A glutamate in a loop of bacterial dUTP diphosphatase offers a binder two kinds of grip, a charged carboxylate and a stretch of backbone available for hydrogen bonding. Nearby strands and a second loop add nonpolar side chains. The binder considered here is a nanobody, numbered sequentially along its chain, as is the target. All the structures and binding effects described, however plausible, are computed and have not been measured.

Target sequence: MQKNDEILYIKRINKFKLPLPAYHKGNGLDLRTSQNITLKPGKKVLVPTGFSIALPKDSIGLIKDRSSLAKKSLHVLAGVIDEDYRGEIGILLINLGKETFHAEKGSRIAQLLILPTKKVKVVEKKKLSLTSRGKNGWGSSGLS

Starting nanobody: EVQLVESGGGLVQAGGSLRLSCVASGIDVSRGNLAWYRQPPGNERDWVATIYGGLENYADSVKGRFTVSRDNAKNTLYLQMNSLEPEDTATYYCWDWNRAIWGQGTLVTVSS

In silico complex, binder last:
Amino acid sequence: MQKNDEILYIKRINKFKLPLPAYHKGNGLDLRTSQNITLKPGKKVLVPTGFSIALPKDSIGLIKDRSSLAKKSLHVLAGVIDEDYRGEIGILLINLGKETFHAEKGSRIAQLLILPTKKVKVVEKKKLSLTSRGKNGWGSSGLS
Amino acid sequence: EVQLVESGGGLVQAGGSLRLSCVASGIDVSRGNLAWYRQPPGNERDWVATIYGGLENYADSVKGRFTVSRDNAKNTLYLQMNSLEPEDTATYYCWDWNRAIWGQGTLVTVSS
């Protein structure tokens, strides 16, 4: 529905009351861990957030790294949330660093982007139309 | 239709053990994102353990005492609870992450 385009509905699953996801400095809603994390080098963990969500029509959710944690070699795996997903939001983290990562319950560990989507038919063609980049390919706009 | 049915709860003395079962229908436990939650009497639901693929994760309060596992042939999720303490008294729920479905719960009472 048109009037829901700007609303993300959230349902609490875990009664431990984390702050609701909120924008901080950008286009990502902060996601917090509902538990203490100890994550050894090379290991993965699926962190529960204690929330499920209802995405606006024609959108996806995308769970992405926070830059401060990426600098510590932590990375969010997967993270695409389909429009009709109503399960719990989990954050799949991997530690690509050499040191054990620690975070306390309530810490911000990822962000959620809400992006519009398009549905397409996939059609093969022998030739694709030209653009302003034309035959220059990569970096065609690099020299202004 | 997806259903989760817990069993194995009961009265146990402190220091004892129990194994809870969650029999699933309508989903494939071998590929599911499943969890155990518990609700102590008069309190809110608390996360206990999650199993996702080959990954297991536990709340700090149960680490080393509880083990989550599954039997794919029986389409069943287990929670092995050892060294039980009175604060483990709760109704234990099986949770399907992806489908937002709870089981009916099974009561565990740990007496001192």

The glutamate is the target's E88. In the starting complex its hydrogen-bond partners are the binder's Y37 and W95, and its backbone pairs with that of W97 in CDR3. The W97 ring also lies against the target's L46, P48 and G90, while the binder's W95 and W102 cover the target's I13. From CDR2, Y52 meets the target's L46 and L92, L55 meets K44, and N57 hydrogen-bonds to Q35. Framework residue D60 bonds to the target's N36. Each mutant is compared with the parent sequence, meaning the best design up to that point.

The first mutant combines N98→G and R99→E in CDR3 and is predicted to be deleterious. N98 rests against the target's Y85 and hydrogen-bonds to it, whereas glycine only brushes that loop. Position 99 has no lasting contact with either side chain. The binder's Y37 also loses its bond to E88, although N57 gains one to the backbone of the target's L46. A more flexible CDR3, or a new negative charge beside an acidic site, could account for the result.

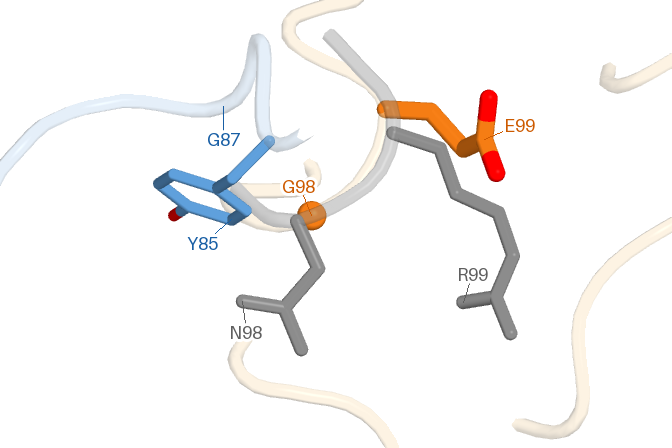
N98→G and R99→E near the target's Y85 and G87, with old side chains in gray, new ones in orange and target residues in blue. Throughout, dashed lines are the polar contacts of just the one model drawn; the discussion ignores those that don't recur across predictions.

Making W97→F together with A100→D is expected to reduce affinity sharply. No reliable binding geometry emerges, so only the old contacts can be read. Phenylalanine would cover less of the target's L46 and P48 than tryptophan, though size alone need not be the problem. Aspartate would bring a carboxylate to a position that skims the target's R86 and G87, next to E88. Either edit could be responsible.

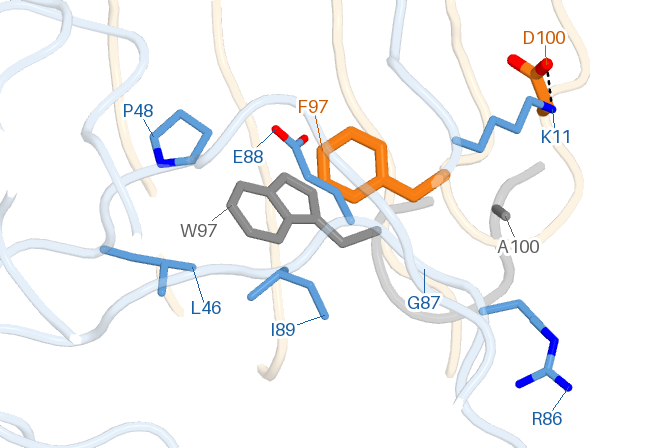
W97→F and A100→D, shown with target residues including L46, P48, R86, G87 and E88.

For Y52→T with N98→L, the prediction is strongly deleterious, and again the complex cannot be placed with confidence. Threonine is probably too short to replace the CDR2 tyrosine against the target's L46 and L92. Leucine resembles asparagine in size but cannot make its side-chain hydrogen bond to the target's Y85.

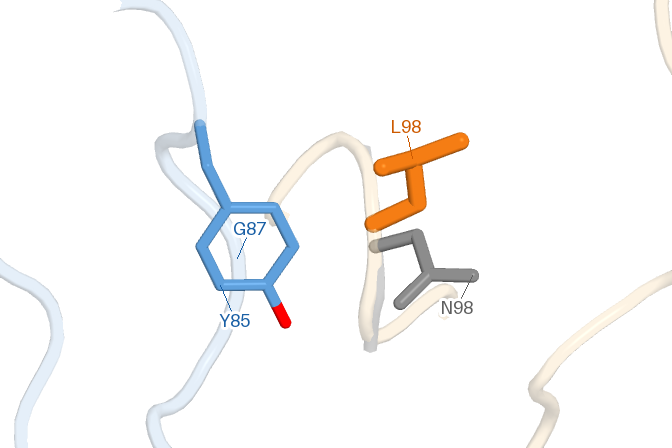
N98→L beside the target's Y85 and G87.

Three adjacent CDR3 edits, W97→M, N98→R and R99→H, are together predicted to be beneficial. Methionine keeps the backbone bond to the target's E88 and the contacts with L46, P48 and E88, giving up only G90. R98 trades the asparagine's hold on the target's Y85 for a backbone bond to G87, which H99 just grazes. A flexible nonpolar side chain may let CDR3 settle along the target's loop, though no single edit can be credited. The binder's Y37 loses its bond to E88 here too, so that bond appears dispensable. This mutant becomes the parent sequence.

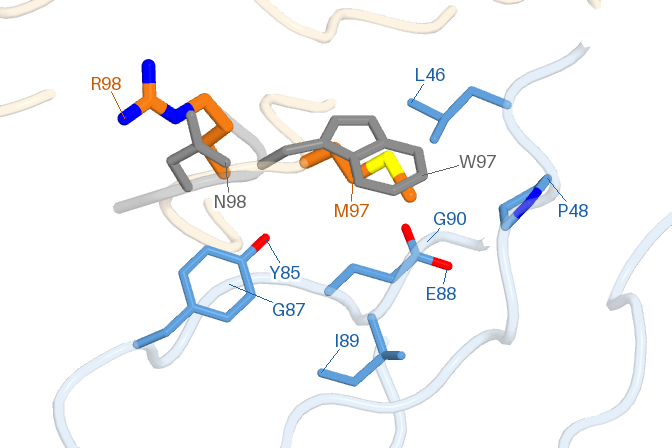
W97→M and N98→R among the target's L46, P48, Y85, G87, E88 and G90.

The pair N33→A and N57→D is expected to enhance affinity. In CDR1, alanine largely withdraws from the target's L46, perhaps sparing a polar amide an unfavorable nonpolar neighbor. In CDR2, N57 of the current parent only leans on the target's V45, while D57 keeps that contact and restores a hydrogen bond to Q35. A carboxylate is a good acceptor for a glutamine amide, but its share of the gain is unknown. Both edits are carried forward.

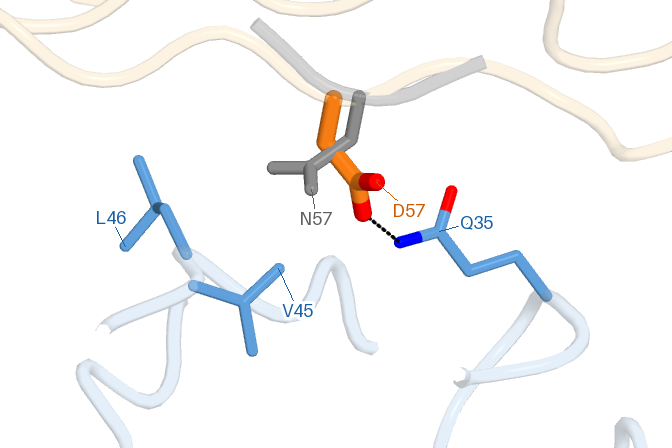
N57→D with the target's Q35, V45 and L46.

A mutant bearing W95→R and A100→L is predicted to be highly deleterious. It yields no trustworthy model of the complex. W95 does two jobs, covering the target's I13 with its ring while hydrogen-bonding to E88. Arginine could in principle pair with the glutamate, but would be a poor substitute against the isoleucine. Leucine meanwhile adds bulk where alanine just fits beside the target's S52, R86 and G87.

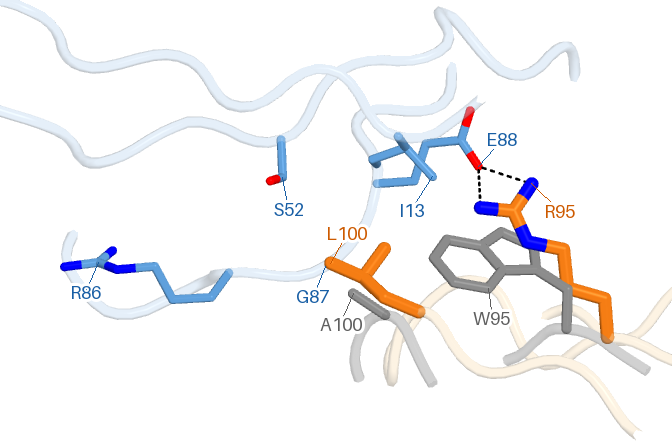
W95→R and A100→L with the target's I13, S52, R86, G87 and E88.

With Y52→W, M97→H and A100→L, a large reduction in affinity is expected. The binder's W52 retains the target's L46 but not L92. H97 keeps the backbone pairing with E88 and adds another hydrogen bond to it, yet leaves L46. L100 presses against the target's I13, G87 and E88, while the binder's R45 loses a backbone bond to N14 and D57 leaves V45. The new contacts seem to come at the cost of the fit across the wider site.

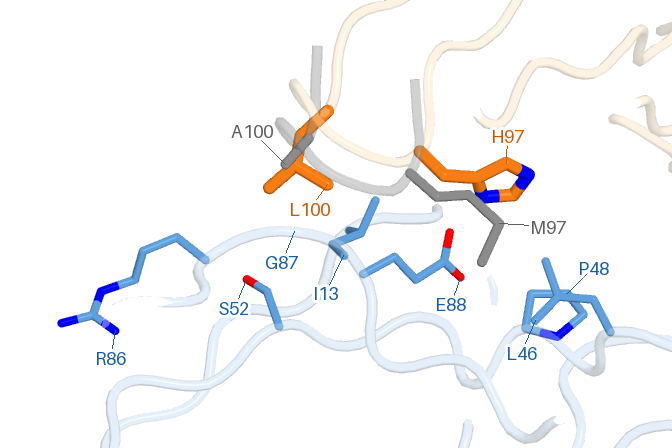
M97→H and A100→L amid the target's I13, L46, P48, G87 and E88.

D57→Q combined with W95→E is predicted to be deleterious. The longer Q57 stays on the target's V45 but exchanges the bond to Q35 for one to the backbone of L46. E95 gives up both of the tryptophan's interactions and puts a negative charge close to the target's E88. That repulsion, along with the lost cover for I13, is the likeliest explanation.

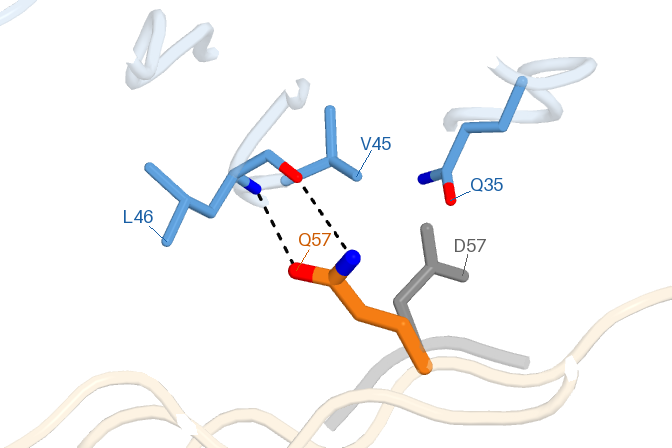
D57→Q next to the target's Q35, V45 and L46.

The edits Y52→V and W95→F are expected to reduce affinity severely. The mutant's position on the target is left uncertain. Both new residues are hydrophobic, but valine lacks the tyrosine's reach toward the target's L46 and L92, and phenylalanine has no indole NH to offer E88. Nonpolar character alone apparently falls short at one or both positions.

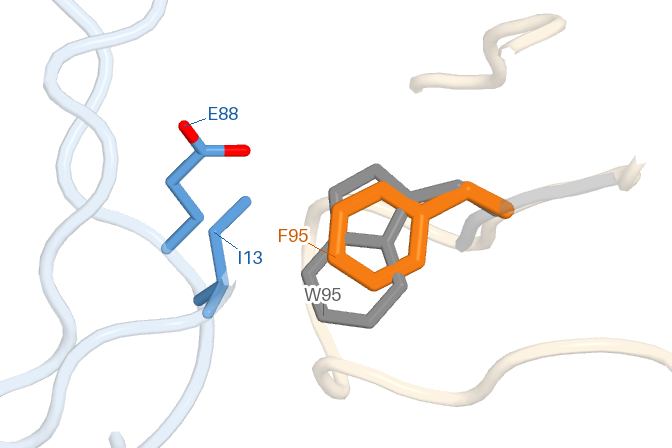
W95→F, with the mutant laid onto the earlier design's pose, near the target's I13 and E88.

Replacing two CDR2 glycines, through G53→E and G54→D, is predicted to be beneficial. Neither position makes a persistent contact with the target before or after. The only gain is elsewhere, as the binder's D60 recovers a hydrogen bond to the target's N36. The local contacts do not explain the outcome, though a stiffer loop or a change in overall charge might. These edits join the parent sequence.

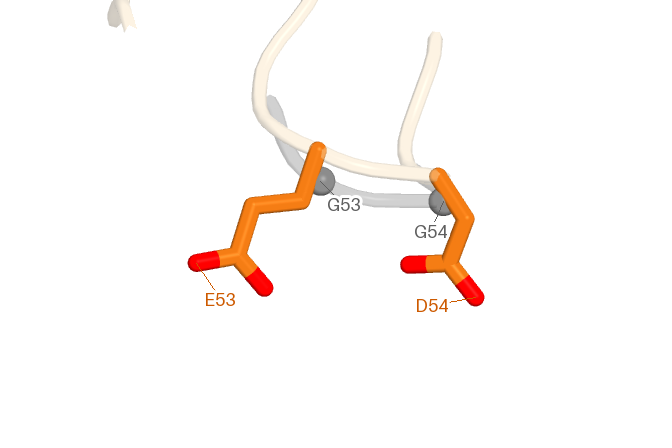
G53→E and G54→D, with no target residue near enough to be drawn.

In CDR1, D28→T with G32→A is predicted to be neutral. Both positions stay clear of the target, consistent with their tolerance of change. The binder's R45 slips away from the target's N14 at no evident cost, and the parent sequence is retained.

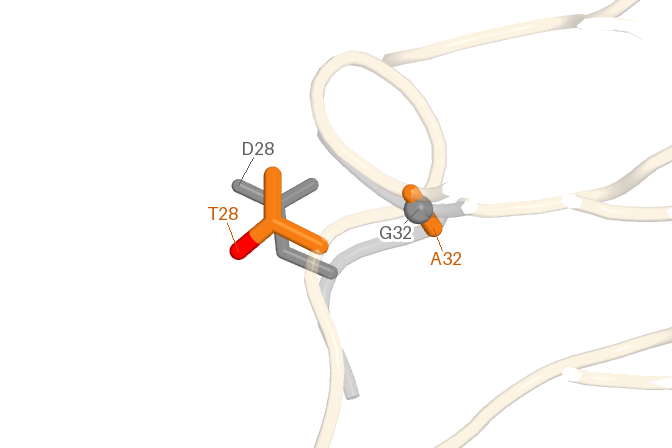
D28→T and G32→A, with no target residue in close range.

Little change in affinity is expected from E56→I, D57→N and R98→Q. Position 56 remains out of contact, and Q98, like R98, only skims the target's loop around Y85 and G87. N57 loses the bond to the target's Q35 and loosens from V45. Unless the other edits compensate, that bond is worth less than its appearance suggested. The edits are not kept.

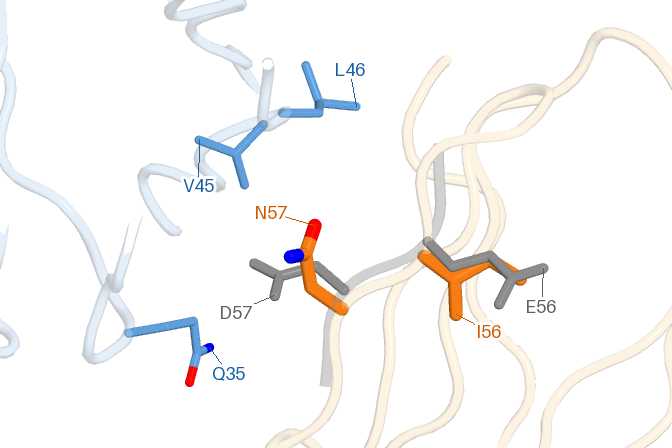
E56→I and D57→N, shown with the target's Q35, V45 and L46.

W95→S paired with A100→L is predicted to be strongly deleterious. Serine is too small to keep hold of the target's I13 or E88. L100 reaches both, along with G87, but evidently does not stand in for the indole. The binder's W102 also loses a bond to the backbone of I13, and D60 loses its bond to N36, suggesting that the disturbance spreads across the interface.

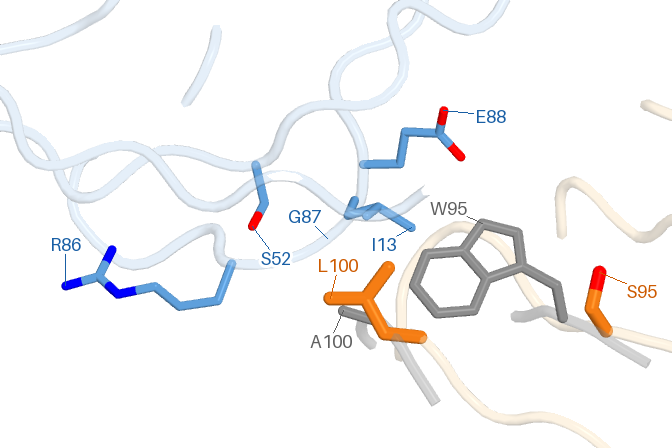
W95→S and A100→L with the target's I13, S52, R86, G87 and E88.

A steep fall in affinity is expected for Y52→H, D57→N and R98→K. Histidine still touches the target's L46, N57 keeps V45 but loses Q35, and K98 makes a backbone bond to G87. These modest shifts do not explain so large an effect. Since D57→N was tolerated in another mutant, and lysine preserves the arginine's charge, suspicion falls on the smaller, more polar ring at position 52.

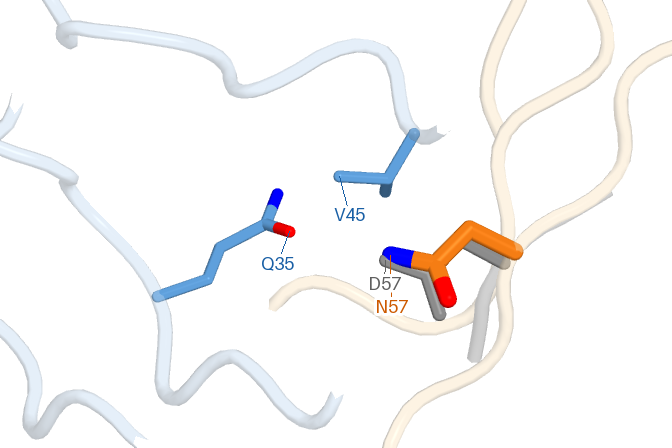
D57→N beside the target's Q35 and V45.

The combination of R31→N in CDR1 and E56→T in CDR2 is predicted to be neutral. Neither the old nor the new side chains engage the target in a lasting way, so these charges seem to matter little. The parent sequence stands.

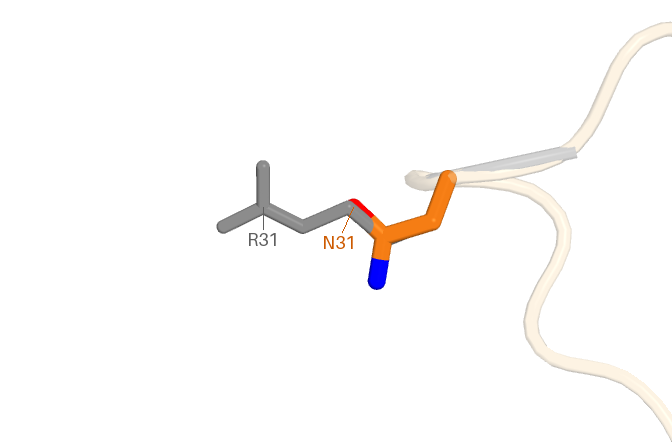
R31→N, with no target residue close enough to appear.

The best design overall carries N33→A, G53→E, G54→D, N57→D, W97→M, N98→R and R99→H. Its predicted binding is far better than that of the starting nanobody, although confidence in the modelled interface is only moderate.

Final nanobody: EVQLVESGGGLVQAGGSLRLSCVASGIDVSRGALAWYRQPPGNERDWVATIYEDLEDYADSVKGRFTVSRDNAKNTLYLQMNSLEPEDTATYYCWDMRHAIWGQGTLVTVSS

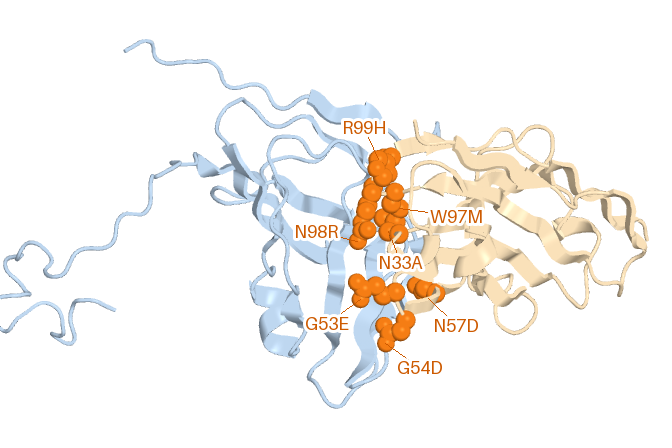
The final complex, with the target in pale blue, the binder in pale orange and side chains that differ from the start as orange spheres.

The predictions favor a binder that engages the target's E88 while covering the nonpolar residues around it. Tryptophan at binder position 95 does both, bonding to E88 and sharing I13 with W102. Position 97 pairs its backbone with E88 and suits a nonpolar side chain that reaches L46 and P48, with methionine in the best design. Tyrosine is favored at 52, against L46. Toward the edge, the binder's D57 and D60 bond to the target's Q35 and N36, although asparagine can serve at 57. Acidic residues at 53 and 54 are favored as a pair without touching the target, and positions 28, 31, 32 and 56 appear permissive.

The predictions argue against replacing the binder's W95 or Y52, enlarging A100, or placing a carboxylate close to the target's E88. Every mutant that did so fared worse, but each carried more than one edit, so these cautions rest on recurring patterns and not on isolated effects.